Nanobody variants against ThiS

A histidine at the end of a strand, just ahead of a glycine-rich tail, marked this site on the target, the thiamine biosynthesis protein ThiS from Gemmatimonadota. Every structure and every effect on binding described here was computed rather than measured.

Target sequence: MGLGRSGGGGPEDPGGVTEAMKDETIDITVNGKQRAVPRDASLLELLQSLELDPRAVVVEHNRAIVRRPALGRVKVAAGDAVELVHFVGGG

Starting nanobody: EVQLLESGGGEVQPGGSLRLSCAASGFTFSNSYMSWYRQAPGKQREWVSVISSGGSTEYAESVKGRFTISRDNAKNTLYLQMSSLRAEDTAVYYCARLPMRQDPNTKPSWGQGTLVTVKP

Predicted structure:
Amino acid sequence: MGLGRSGGGGPEDPGGVTEAMKDETIDITVNGKQRAVPRDASLLELLQSLELDPRAVVVEHNRAIVRRPALGRVKVAAGDAVELVHFVGGG
Amino acid sequence: EVQLLESGGGEVQPGGSLRLSCAASGFTFSNSYMSWYRQAPGKQREWVSVISSGGSTEYAESVKGRFTISRDNAKNTLYLQMSSLRAEDTAVYYCARLPMRQDPNTKPSWGQGTLVTVKP
Repeated sequence: MGLGRSGGGGPEDPGGVTEAMKDETIDITVNGKQRAVPRDASLLELLQSLELDPRAVVVEHNRAIVRRPALGRVKVAAGDAVELVHFVGGG
Repeated sequence: EVQLLESGGGEVQPGGSLRLSCAASGFTFSNSYMSWYRQAPGKQREWVSVISSGGSTEYAESVKGRFTISRDNAKNTLYLQMSSLRAEDTAVYYCARLPMRQDPNTKPSWGQGTLVTVKP
């Protein structure tokens, strides 16, 4: 259990927008661990937030492999399960 | 510890069929993502197909519709049914166990390969 404490008590963006962004997240499972992501995030945006190259992973969304061209079109929903598997490219 | 042994390769004429097998041991096969790769002479190893632990599949565009990946978890065996074979399918075919992103072993495990030759 990692308990890193980052500083950050300074002034933030307008409170109303910040509250809306907090309310606009959903929980999904990524490789068996719960993760909050923005509502309506695509699988491509999920990979970007994890700093993963889409060419280097196989994505399984709710037990269906999603091909790389479709990653930007498939949106996640609360409770979704995503599995990310290292893909070794052919060169 | 992890062992992957491919078999079923051989010579076949264009349009022919072959079925490759990969016997696996040393890990929990049913929880693993398994894949086929191939390497033609003088070329980089390229991905062919993958099957998830739950049985979902994907294929490289060059083999889609001609190759079928499957698994038999009771026998710890991965298969590749190849049909409508072409000269460009000539390669050494490798079975691979793909690591999960959080897996401390981030490298795939490879078999020794089985040669498929498509000749007129």

Each candidate made one swap in the incumbent, the best binder up to that point.

Y33->K, in the binder's CDR1, appeared to impair predicted binding. It put a flexible, charged chain in place of an aromatic ring, but neither this candidate nor the start could be placed reliably on the target, so no contact explained the result.

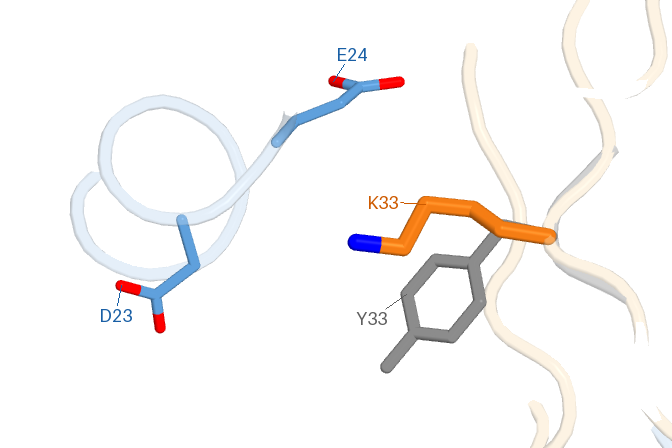
Y33->K near target D23 and E24, with the old binder laid onto the new pose, the old side chain gray, the new one orange and target residues blue. Only one of the repeated predictions is pictured each time, with dashes for its possible hydrogen bonds; the text counts only contacts that most of the models share.

For the E58->H candidate, in CDR2, the interface was predicted to bind worse. A negative charge gave way to a mostly neutral ring, and the pose stayed uncertain.

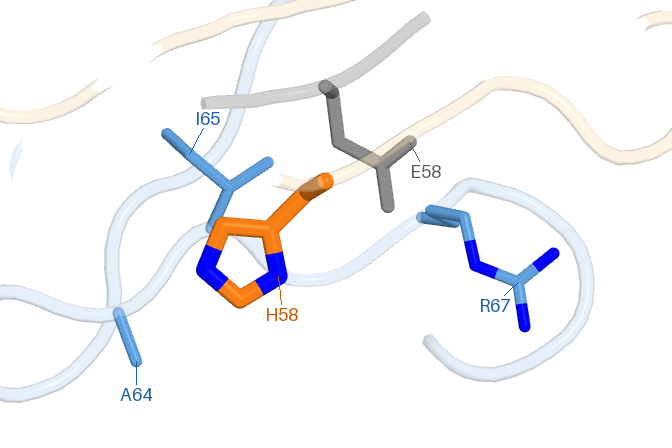
E58->H beside target A64, I65 and R67.

P99->L, in CDR3, was expected to be detrimental relative to the incumbent. Leucine freed the backbone from proline's ring and added bulk, again without a dependable pose to interpret.

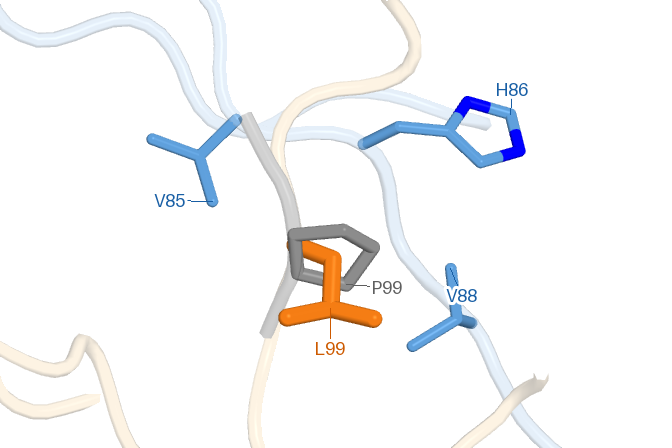
P99->L with target V85, H86 and V88.

E58->Y appeared to weaken modelled binding. It traded the CDR2 acid for a large aromatic group and left the placement unresolved. The start remained the incumbent.

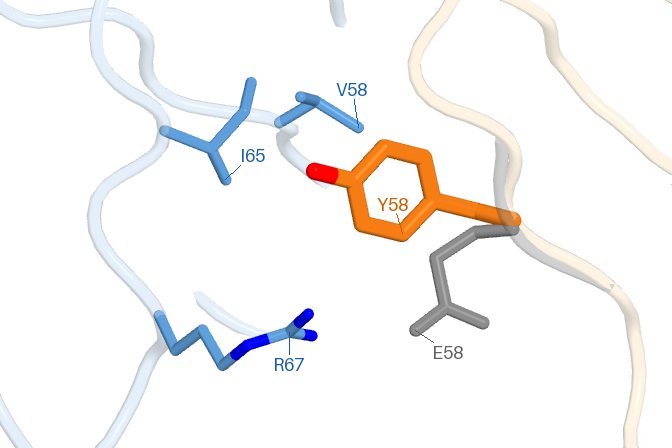
E58->Y near target V58, I65 and R67, with the old binder laid onto the new pose.

With Y33->F, the interface was predicted to bind better, and this candidate became the incumbent. The binder now had a well-defined pose, with F33 against target V58, E60 and V85. Only a hydroxyl had been removed, which suggested that this valine-lined patch preferred a ring without a polar tip.

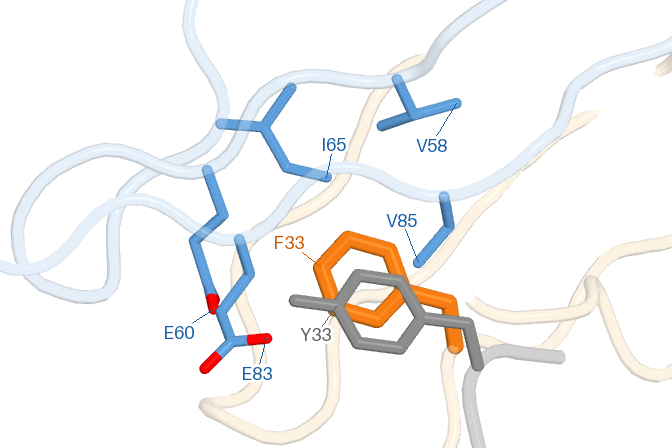
Y33->F among target V58, E60, I65, E83 and V85.

S56->V, in CDR2, was computed to be unfavorable for binding. Serine had rested on target A64 and I65 and hydrogen-bonded to the I65 backbone. Valine had no hydroxyl to offer, which may be why the pose became uncertain.

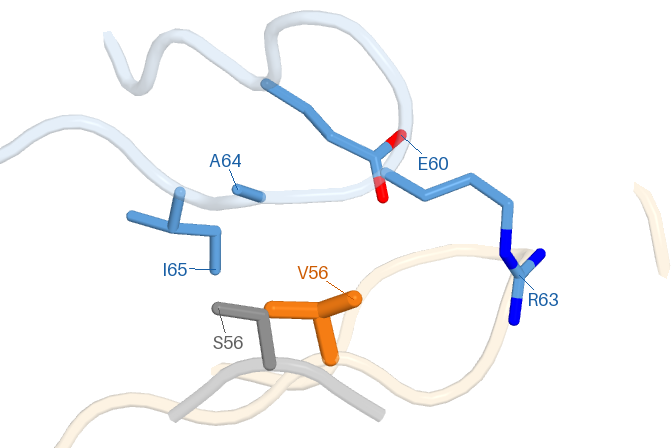
S56->V beside target E60, R63, A64 and I65.

E58->Y, retried with F33 in place, appeared to impair predicted binding severely. Binder E58 had lain against target I65 and R67, forming a salt bridge with the arginine. Tyrosine could not supply that charge, and no reliable pose remained.

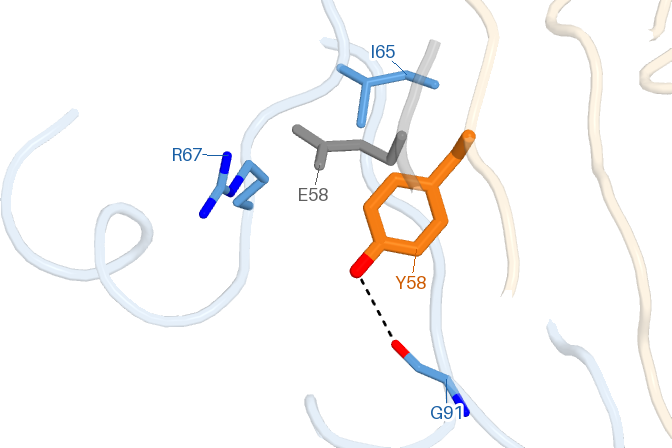
E58->Y with target I65, R67 and G91.

For the S52->W candidate, the modelled interface bound far worse. This CDR2 serine had hydrogen-bonded to target E60 and touched target I65. Tryptophan was probably too large for that space, and the binder lost its defined placement.

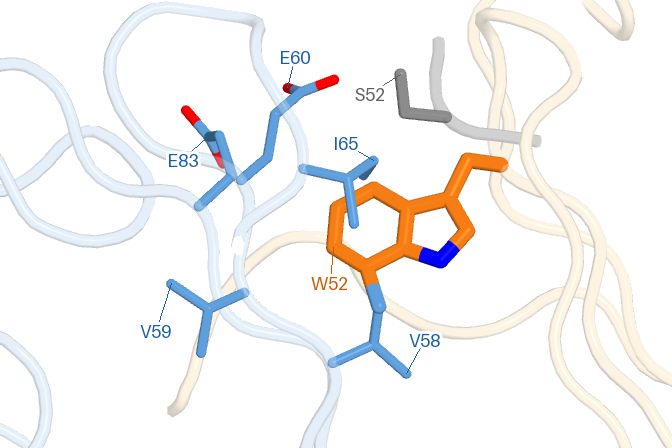
S52->W among target V58, E60, I65 and E83.

E58->H, also retried alongside F33, was expected to be strongly detrimental. The pose that had held the salt bridge to target R67 gave way to an uncertain one. Both rings fared badly here, pointing to a need for the negative charge.

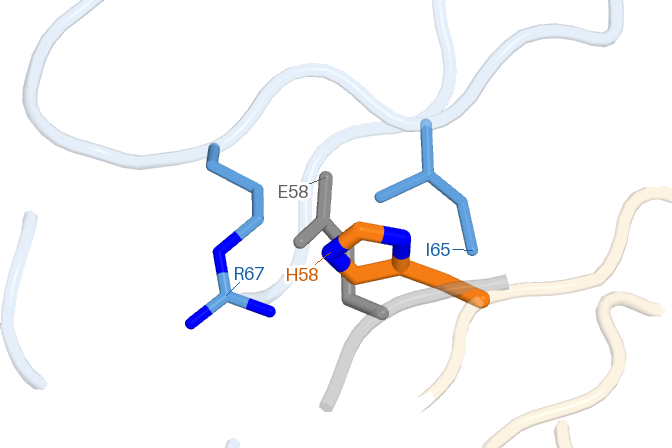
E58->H beside target I65 and R67.

R101->I, in CDR3, appeared to improve predicted binding greatly and was carried forward. Arginine had contacted target L52 and L84, while its backbone hydrogen-bonded to the L84 backbone and to target H86. Isoleucine kept all of this and added packing against target V85 and H86. A compact nonpolar side chain probably suited this largely hydrophobic surface better than a long charged one.

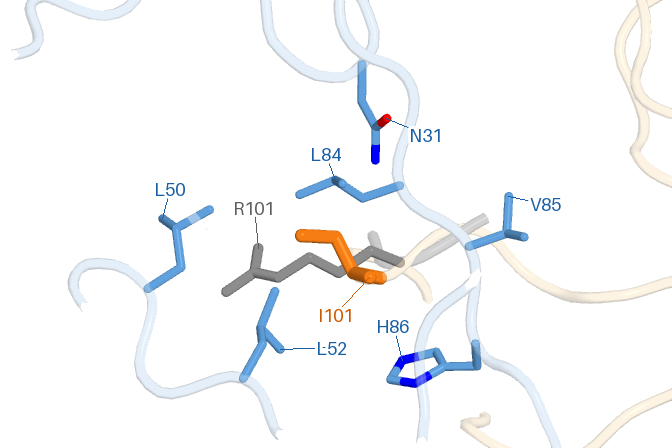
R101->I among target L52, L84, V85 and H86.

With I101->Q, the interface was predicted to bind worse. Glutamine preserved the backbone hydrogen bonds and the packing against target L52, L84 and H86, but lost target V85. That fitted a preference for nonpolar contact, and isoleucine stayed.

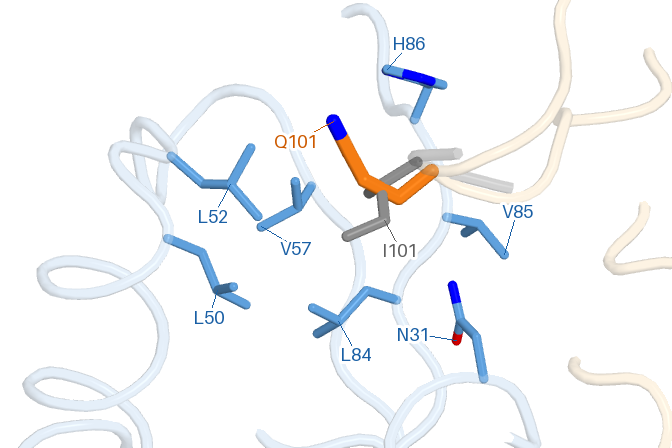
I101->Q with target L52, V57, L84, V85 and H86.

F33->I was computed to be highly detrimental relative to the incumbent. The ring had spanned target V58, E60, E83 and V85, whereas isoleucine reached only E60 and V85. CDR2 gained contacts with target E60 and R63, but binder S56 lost its packing against target I65, and binder Q102 let go of target N31. Hydrophobicity alone seemed insufficient without the ring's breadth.

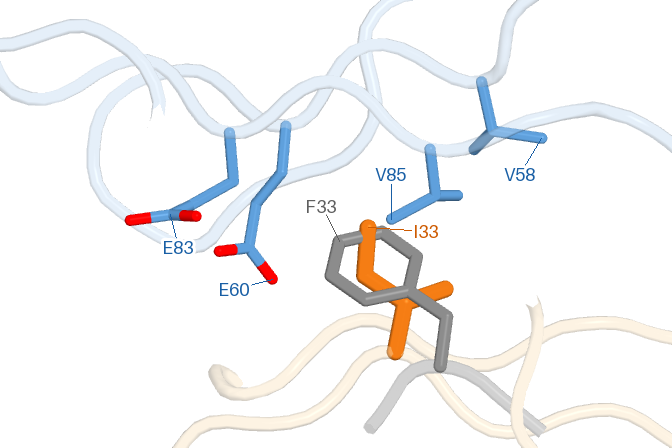
F33->I beside target V58, E60, E83 and V85.

P99->A appeared to weaken modelled binding sharply. Like proline, alanine lay against target H86 and shared a backbone hydrogen bond with it. Nearby, however, binder I101 and Q102 lost hydrogen bonds to target H86 and N31 respectively, and binder T106 came away from H86. A new contact between binder W110 and target V88 did not compensate. Proline may have held CDR3 in shape for its neighbors.

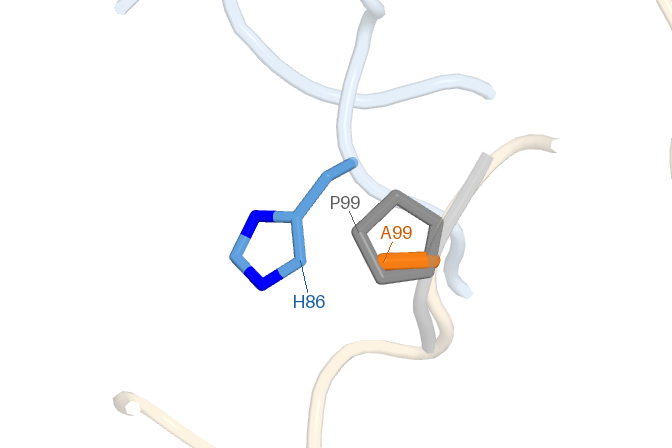
P99->A next to target H86.

For the S52->K candidate, predicted binding was far worse. Lysine might have paired with target E60, serine's hydrogen-bond partner, yet no trustworthy pose emerged. As with tryptophan, lack of room was a plausible cause.

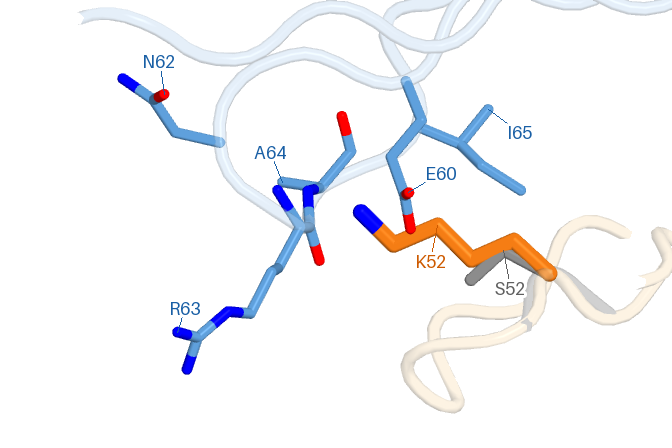
S52->K laid onto the earlier design's pose, near target E60, N62, R63, A64 and I65.

Q102->R, in CDR3, was expected to harm binding. Glutamine had touched and hydrogen-bonded to target N31. Arginine instead bonded to the backbone of target L50 and brought its charge close to target R35. The backbone of binder G54 gained a hydrogen bond to target R63, while that of binder I101 lost its bond to target H86. Repulsion and the lost bonds probably outweighed the gains.

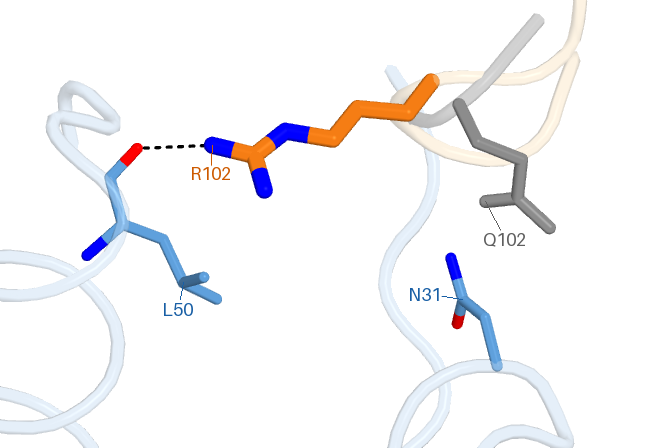
Q102->R with target N31 and L50.

P99->V appeared to impair predicted binding, and proline stayed. Valine retained both the packing and the backbone hydrogen bond with target H86, so the contacts did not explain the decline. A role for proline in shaping the loop would fit the leucine, alanine and valine results alike.

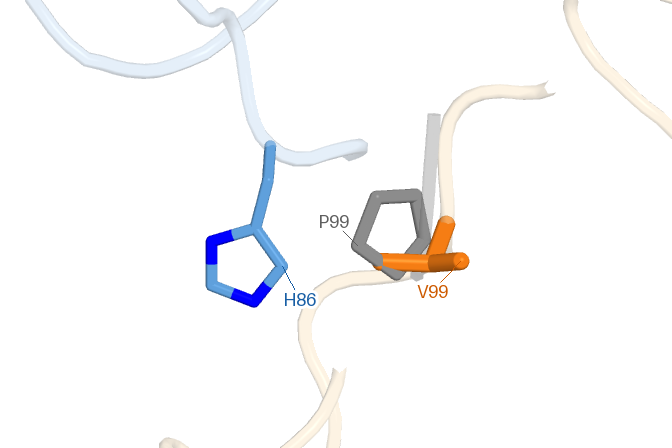
P99->V next to target H86.

With G54->S, in CDR2, the interface was predicted to bind better, and the swap was kept. Glycine had only grazed target E60, whereas serine hydrogen-bonded to it and settled against target R63. A small hydroxyl-bearing side chain seemed able to reach the acid without crowding the loop.

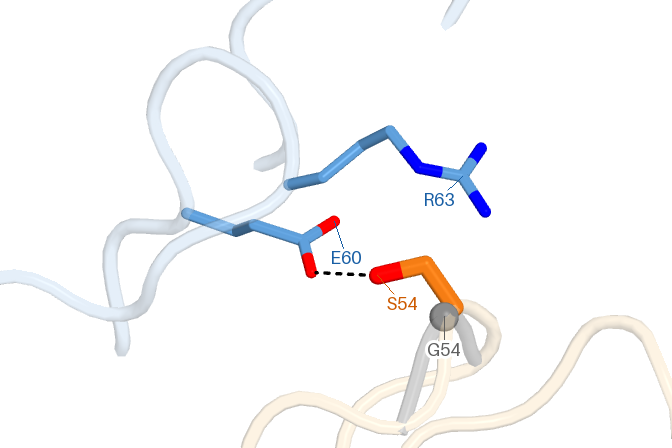
G54->S beside target E60 and R63.

That candidate was the best overall, combining Y33->F, G54->S and R101->I. It had a confidently modelled interface and was predicted to bind far better than the start.

Final nanobody: EVQLLESGGGEVQPGGSLRLSCAASGFTFSNSFMSWYRQAPGKQREWVSVISSSGSTEYAESVKGRFTISRDNAKNTLYLQMSSLRAEDTAVYYCARLPMIQDPNTKPSWGQGTLVTVKP

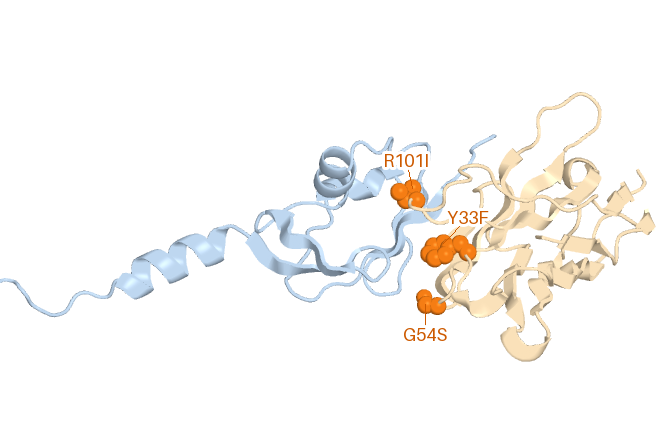
The final complex, with the target pale blue, the binder pale orange and the side chains that differ from the start as orange spheres.

The predictions favored nonpolar side chains against the target's strands: phenylalanine at binder position 33 across target V58 and V85, and isoleucine at 101 against target L52 and L84 through H86. CDR3 also held that strand through backbone hydrogen bonds, and did best with proline at 99 and a neutral glutamine at 102 facing target N31. Binder framework residues Y37 and W47, never varied, covered target V88 and F87 respectively.

In CDR2, the predictions favored small polar groups and an acid: serines at 52 and 54 for target E60, serine at 56 for the backbone of target I65, and glutamate at 58 for target R67. The binder changes they argued against were bulk at 52, loss of the hydroxyl at 56 or the charge at 58, a polar or non-aromatic side chain at 33, replacement of P99, a polar or charged residue at 101, and a positive charge at 102 near target R35.